The surface this binder covered was a patch of strands and loops, part greasy and part charged, on a chemotaxis protein from an unclassified Candidatus Riflebacteria bacterium.

Target sequence: MIEKNKPLSIVKNESEQAILKARAQALAKEPEKIVPASELLEIITFRLGGETYGIESVYVREVYPLRDFTPLPGVPAFILGIINVRGQILSIVNLKVFFKLPGKGLGDLNKVIILHNNLMKFGLLADEIVGTASVLLSTLQLSLPTITGVGREFMKGITAENLIILDGDKLLNERKMIVHEEIAFTASK

Starting 67-residue minibinder: SLPRYRDPTDEEFEEIVEVIREALGGLDEDKIRLILSLYYYDGIPPKSEDPALFDVFDEAIEEVLSR

Structure prediction before any mutation:
Amino acid sequence: MIEKNKPLSIVKNESEQAILKARAQALAKEPEKIVPASELLEIITFRLGGETYGIESVYVREVYPLRDFTPLPGVPAFILGIINVRGQILSIVNLKVFFKLPGKGLGDLNKVIILHNNLMKFGLLADEIVGTASVLLSTLQLSLPTITGVGREFMKGITAENLIILDGDKLLNERKMIVHEEIAFTASK
Amino acid sequence: SLPRYRDPTDEEFEEIVEVIREALGGLDEDKIRLILSLYYYDGIPPKSEDPALFDVFDEAIEEVLSR
């Protein structure tokens, strides 16, 4: 009776050691396959003035369909007006006016991209939401932006696929985006 | 009833967010809100290796909007 399959037991022990070693090697290789998070941008993509733009999702709270909005007197032309999103009064910025892009009026697919940081919140008017993308920061081309003048300072760069990446931090820190509370309160009545 | 039957009210949207937040446990509310808004209003599905994530969103939408 061959109850002495110790070679199989020994082989199984060696096989278990090999499996554990392979798992350890796989864990050690994980850092080599991972692109550093600081170099990878997660992007919301949208249409604006015939081009496709992107903004990092870390600056985006949500996307809201454009319904009724309240125009404001006495504000810069690039402020479309205000909306109420679940009790929050937000201004809507028309980047086509701000960047002096070619523009039509409002369409049926318009969305408001609600930007936010710790101090500021406002909406960007988009012609249409396209989707999402992941972009390596190191691959952005900085030297030949298609946007001239005012818009250039708000760009992070352009991808090889001609996706124009906006700088959400600079947009959120732009003082021209501020609408005084008194104006917004009066118009919301 | 289908998840995209109609647009939610603001109250219904927040209720859907809460149902998803309870079901997932680990995803923060701001991320849920962004994913839900892209999914429901724009037809852009959640990016995930796990298809069961879609079921959580669809079930929450149907639960709230079928009332």
């Amino acid at each position: 009776m061959i109850e002495k399959n110790k070679p199989l037991s020994i082989v199984k022990n060696e096989s278990e050691q090999a499996i554990l070693k392979a798992r350890a090697q796989a864990l050690a290789k994980e850092p080599e396959k991972i692109v550093p998070a600081s170099e990878l941008l997660e992007i919301i993509t949208f249409r604006l003035g015939g081009e496709t733009y992107g903004i990092e999702s870390v600056y985006v709270r949500e996307v809201y369909p454009l319904r009724d909005f309240t125009p404001l007197p006495g504000v810069p032309a690039f402020i479309l007006g205000i909306i109420n999103v679940r009790g929050q009064i937000l201004s809507i910025v028309n980047l086509k006016v701000f960047f002096k892009l070619p523009g039509k009026g409002l369409g049926d697919l318009n969305k408001v991209i609600i930007l936010h940081n710790n101090l500021m919140k406002f909406g960007l008017l988009a012609d249409e939401i396209v989707g999402t993308a992941s972009v390596l920061l190191s691959t952005l081309q900085l030297s030949l932006p298609t946007i001239t003048g005012v818009g250039r300072e708000f760009m992070k760069g352009i991808t090889a696929e001609n996706l124009i990446i906006l700088d959400g931090d600079k947009l959120l820190n732009e003082r021209k985006m501020i609408v005084h509370e008194e104006i917004a309160f009066t118009a919301s009545k | 009833s289908l998840p995209r039957y109609r647009d939610p009210t603001d109250e219904e949207f927040e209720e859907i967010v809460e149902v998803i937040r309870e079901a997932l446990g680990g995803l923060d509310e701001d991320k849920i809100r962004l994913i839900l808004s892209l999914y429901y209003y724009d037809g852009i599905p959640p990016k995930s290796e796990d298809p069961a994530l879609f079921d959580v969103f669809d079930e929450a939408i149907e639960e709230v909007l079928s009332r």

Every structure and every effect on binding described here came from computation, not experiment.

At the outset, the binder's second helix laid L34, S37, L38 and Y41 along the target's I44 and V60–P65, while its first helix faced the target's R86. A script chose the mutations for each step and applied them to the parent, the best design so far.

## Step 1: A tyrosine in helix 2

Modeling suggested that, upon P8→A and L38→Y, the binder lost much of its affinity. Its loop residue P8 had only grazed the target's R67, whereas L38 had nestled against the target's I44 and V63. Tyrosine may have been too bulky or polar there, but the variant had no reliable pose to inspect.

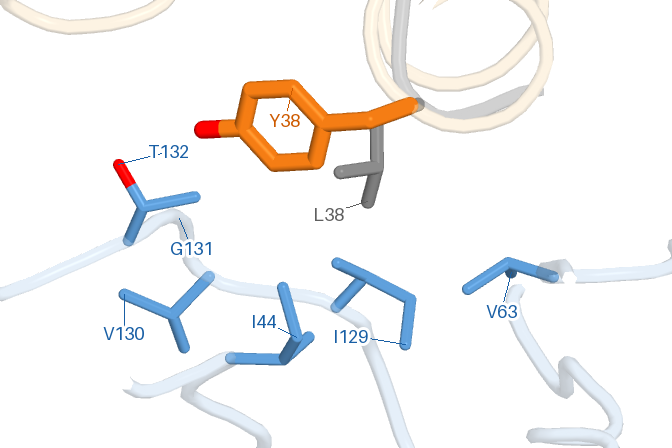
L38→Y overlaid on the parent's pose near target I44 and V63, with the old side chain gray, the new one orange and target residues blue. Each close-up shows one of several predicted models, with close polar atoms joined by dashes; the discussion ignores those that don't recur across predictions.

## Step 2: Two aromatics and an alanine

With D7→Y, P8→W and L34→A, predicted binding came out far weaker than the parent's. The mutations removed the binder's salt bridge to target R67 and the leucine that covered target V60, R61 and E62. No convincing pose emerged, and the causes could not be separated.

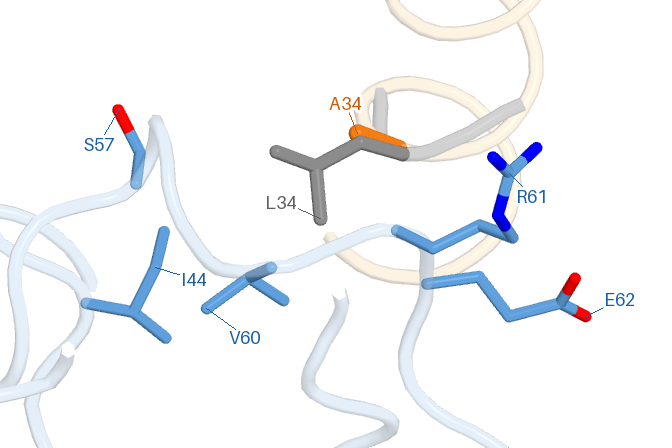
L34→A overlaid on the parent's pose, beside target V60, R61 and E62.

## Step 3: A pair of arginines

The computed affinity of the P3→R, K31→R variant came out ahead, making it the new parent. Binder position 3 had no lasting target contact before or after. In helix 2, R31 formed a salt bridge with the target's E42 that lysine had not, perhaps thanks to arginine's longer reach.

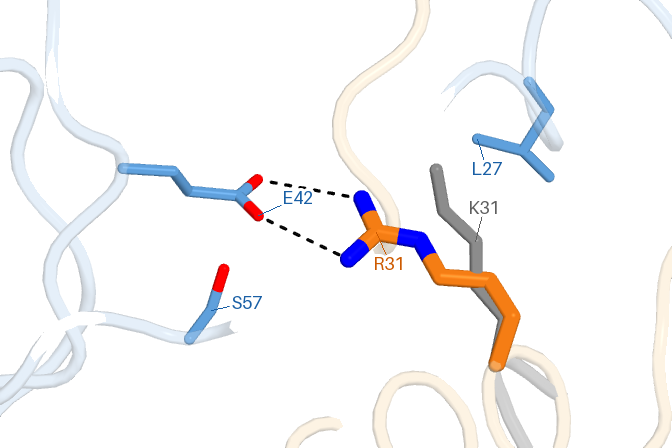
K31→R near target L27, E42 and S57, with the old binder overlaid on the new pose.

## Step 4: A larger ring

After Y41→W and A52→G, the binder was predicted to retain its affinity, and the parent stayed. Tryptophan rested on the target's P65 as tyrosine had, in keeping with proline's liking for aromatic faces. Binder position 52, in helix 3, remained off the interface.

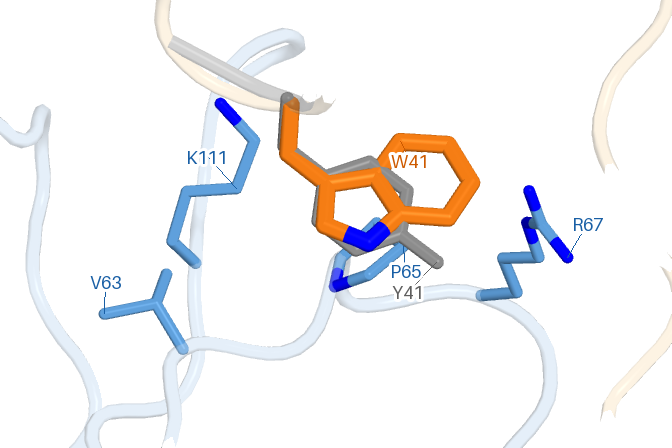
Y41→W with target V63, P65 and R67.

## Step 5: Three shorter side chains

With R33→N, L34→A and E63→D, modeled binding was far weaker. Asparagine removed a positive charge near the target's R86, but A34 gave up leucine's packing on target V60–E62, keeping only a backbone hydrogen bond to R61. The binder's E14 and R31 also lost their salt bridges, while its position 63 made no steady contact. L34→A, shared with step 2, was the likeliest cause.

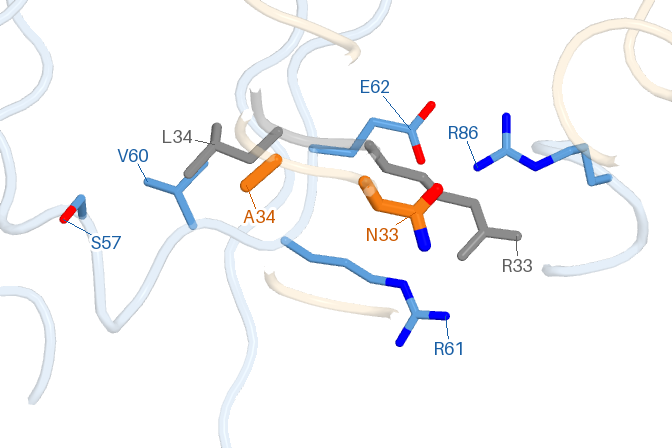
L34→A and R33→N with target V60, R61, E62 and R86.

## Step 6: Lysine and proline in helix 2

The R31→K, D42→P variant came out even with the parent in predicted affinity and was set aside. Binder K31 lost the salt bridge to target E42, and P42 lost the one to target K111. However, P42 still touched target I129, now joined by the binder's I44. Neither bridge seemed essential, a caution against crediting step 3 to R31 alone.

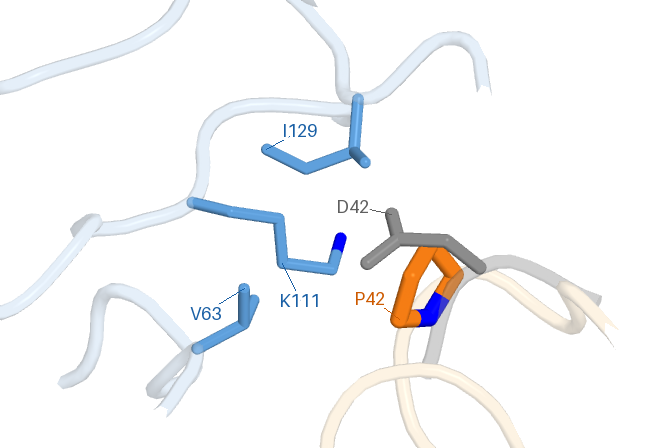
D42→P with target V63, K111 and I129.

## Step 7: Around the end of helix 2

Modeling suggested that D42→E and P45→R gained the binder affinity, and both were carried forward. The longer glutamate kept the contacts with target K111 and I129 and added packing against K111. Binder R45 found no steady partner, but its loop made new contacts: I44 with target I129, P46 with target T132, and S48 with target E42. These may have outweighed the loss of binder D10's hydrogen bond to target Y64 and L34's contact with target E62.

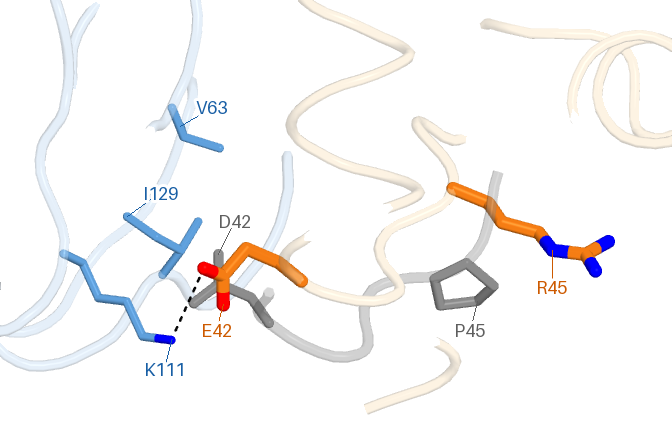
D42→E and P45→R with target V63, K111 and I129.

## Step 8: Near the amino terminus

With D7→Y and E15→D, predicted binding was about equal to the parent's, so neither was kept. Binder Y7 traded a salt bridge with target R67 for packing on target P65. The binder's D10 picked up R67 instead, possibly compensating, while position 15 stayed out of contact.

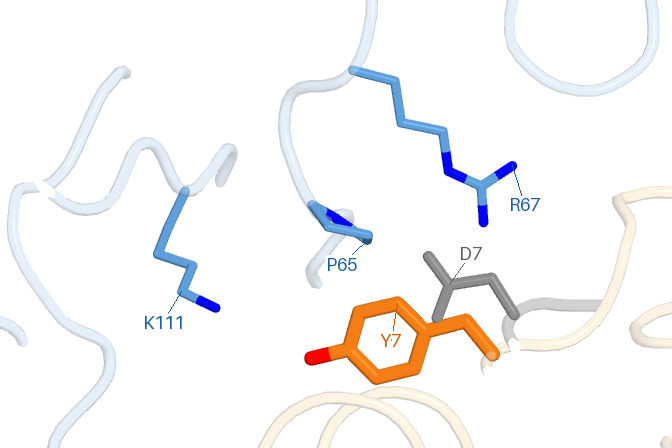
D7→Y with target P65, R67 and K111.

## Step 9: Arginine, phenylalanine and proline

The modeled affinity of the Y41→R, I44→F, E59→P variant fell far behind. Binder R41 bridged to target E62 and still touched P65, but brought positive charge close to the target's R67 and R86. Binder F44 covered target I129 and G131 as isoleucine had, and R31 lost its salt bridge. Repulsion may have hurt, as may the proline, which lay off the interface but could have disrupted helix 3.

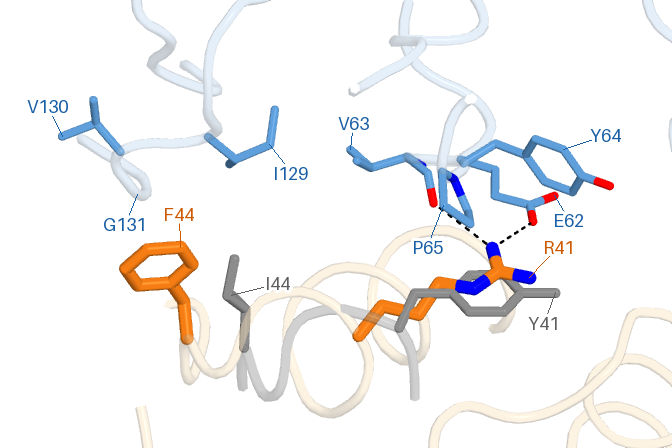
Y41→R and I44→F with target E62, P65, I129 and G131.

## Step 10: A lysine in helix 2

Upon L38→K and E62→S, the binder was predicted to lose much of its affinity, and it had no trustworthy pose. Its E62, in helix 3, had made no steady target contact. Suspicion therefore fell on K38, which would put a charge against the target's greasy I44 and V63.

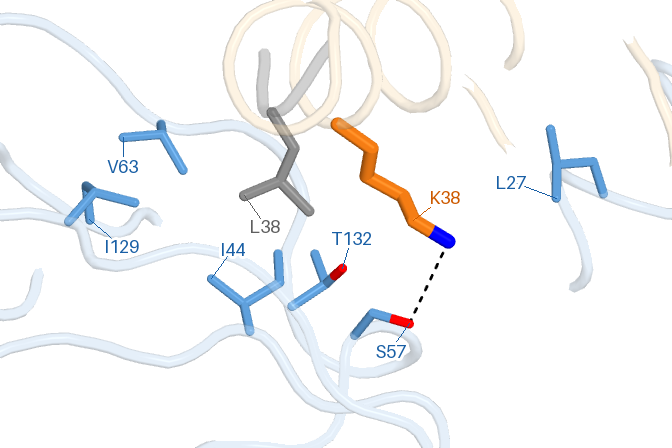
L38→K with target I44, V63 and I129.

## Step 11: Two conservative swaps

With E22→Q and D50→E, computed binding roughly matched the parent's, and the parent remained. Neither binder position, one in helix 1 and the other in a loop, held a target contact before or after.

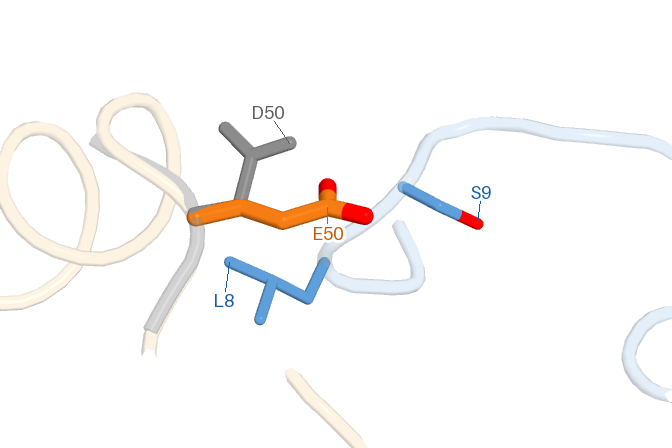
D50→E near target L8 and S9, with the old binder overlaid on the new pose.

## Step 12: Two tyrosines

The F13→Y, L53→Y variant came out even in predicted affinity and was not adopted. Binder Y13 lay against target R86 like the phenylalanine before it, and Y53 stayed off the interface. The pose shifted, with binder D30 and L34 gaining contacts to target R61 while D10 lost its hydrogen bond to the backbone of target R86.

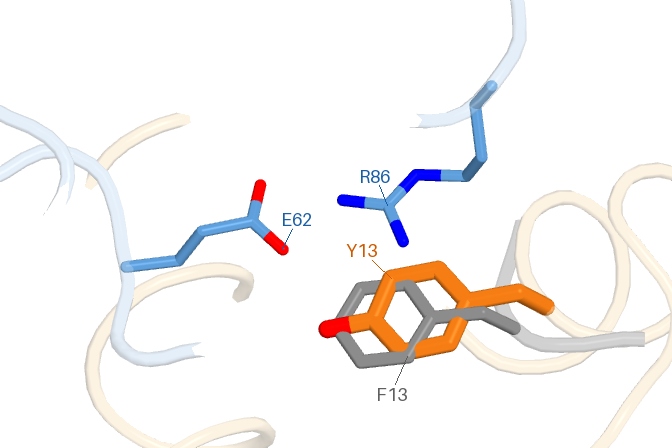
F13→Y with target E62 and R86.

## Step 13: Replacing two serines

Modeling suggested that S37→V and S48→H cost the binder a great deal of affinity, leaving no dependable pose. Binder S37 had hydrogen-bonded to the backbone of target V63, which valine's side chain cannot do. Binder S48 had hydrogen-bonded to target E42, where histidine might fit poorly. Either loss could have mattered.

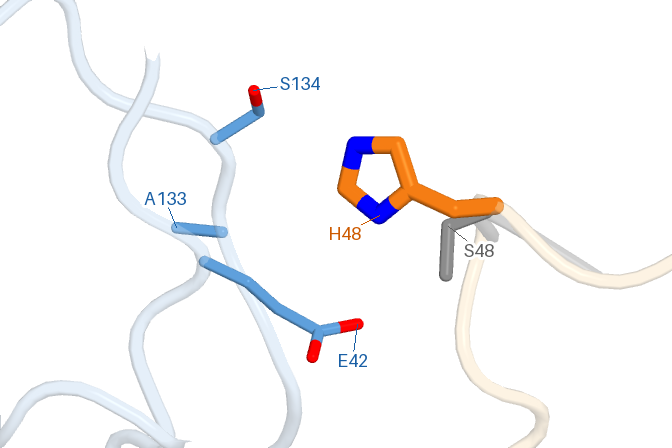
S48→H overlaid on the parent's pose, near target E42, A133 and S134.

## Step 14: Around the start of helix 2

With D28→S, D30→E and L53→I, predicted binding came out stronger, and this became the parent. Binder D30 had only brushed the target's R61 and H116, whereas the longer E30 packed against H116. Binder L34 regained target E62, and K47 made a backbone hydrogen bond to target T132. S28 and I53 had no steady target contacts, though indirect help from them remained possible.

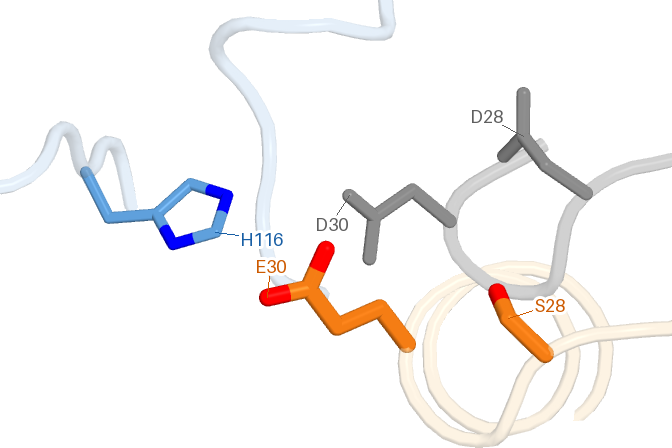
D30→E and D28→S with target H116.

## Step 15: Tyrosine and tryptophan

The computed affinity of the F13→Y, L38→W variant came out behind. Binder Y13 kept its place on target R86. W38 reached beyond target I44 and V63 to E42, S57 and T132, but the pose moved and the binder's D10, L34 and I44 each lost a contact. Since Y13 had been tolerated in step 12, tryptophan's bulk was the likelier problem.

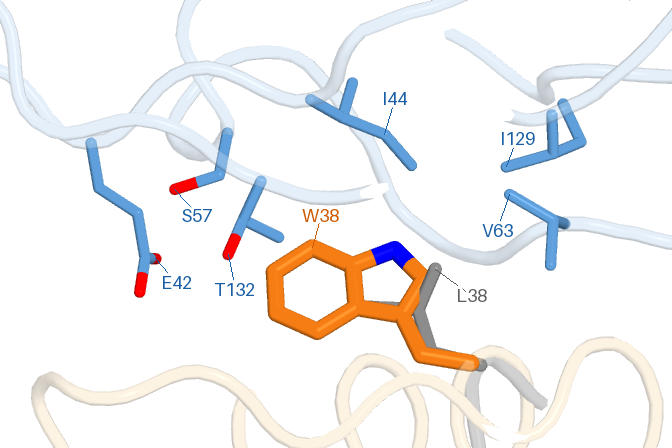
L38→W with target E42, I44, S57, V63 and T132.

## Step 16: Keeping the charges

After K47→R and E59→D, the binder was predicted to retain its affinity, and the parent stood. Its loop residue 47 lost the backbone hydrogen bond to target T132 and merely skimmed that residue, apparently at little cost. Binder position 59 stayed out of contact.

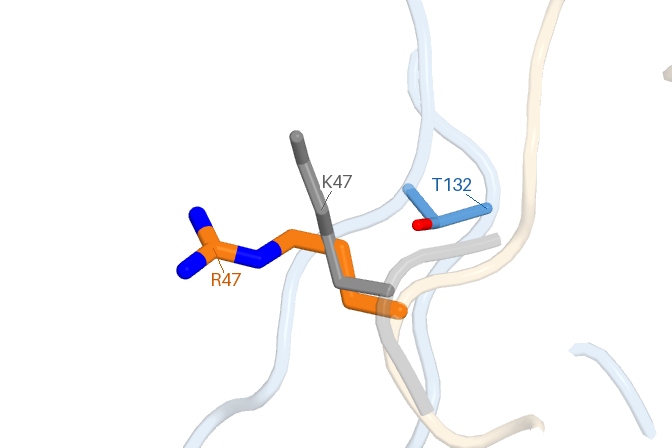
K47→R with target T132.

## Step 17: Two polar replacements

With L34→R and I53→Q, modeled binding came out weaker. Binder R34 hydrogen-bonded to the backbones of target S57 and V60 but no longer packed on R61 or E62. The pose shifted, and binder R31 lost its salt bridge. The new bonds may have been a poor trade for leucine's fit, though Q53, away from the target, could also have unsettled helix 3.

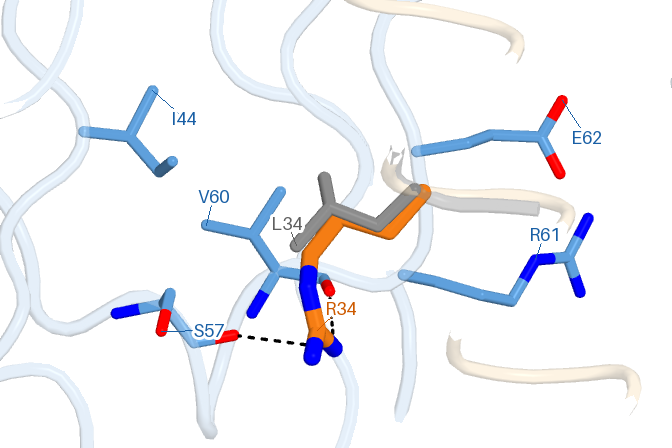
L34→R with target S57, V60, R61 and E62.

## What this target wants

The best design came from step 14 and was predicted to bind far better than the start. It carried P3→R, D28→S, D30→E, K31→R, D42→E, P45→R and L53→I.

Final sequence: SLRRYRDPTDEEFEEIVEVIREALGGLSEERIRLILSLYYYEGIRPKSEDPAIFDVFDEAIEEVLSR

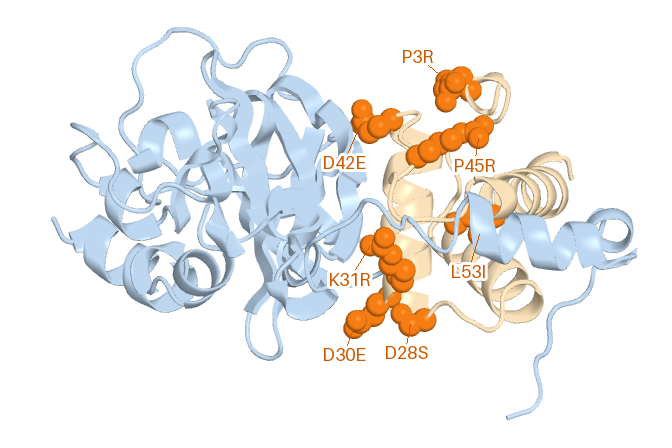
The final complex, with the target pale blue, the binder pale orange and side chains that differ from the start as orange spheres.

The predictions favored keeping the center of binder helix 2 intact: L34 on target V60–E62, L38 on target I44 and V63, a small hydrogen-bond donor at 37 for the V63 backbone, and an aromatic at 41 over target P65. Every variant that replaced either leucine fared worse, although each also carried other mutations.

Around that center, the models favored longer side chains on the binder: E30 against target H116, R31 toward target E42, and E42 against target K111 and I129. The best design also met target R86 with an aromatic at 13 flanked by acids, and laid its 44–48 loop along target I129–T132, with S48 bonding to target E42. Individual salt bridges appeared expendable.

The predictions argued against shrinking or charging binder position 34, adding bulk or charge at 38, replacing both interface serines, or putting a positive charge at 41 near the target's arginines. Extra contacts did not ensure better predicted binding when they displaced a snug fit.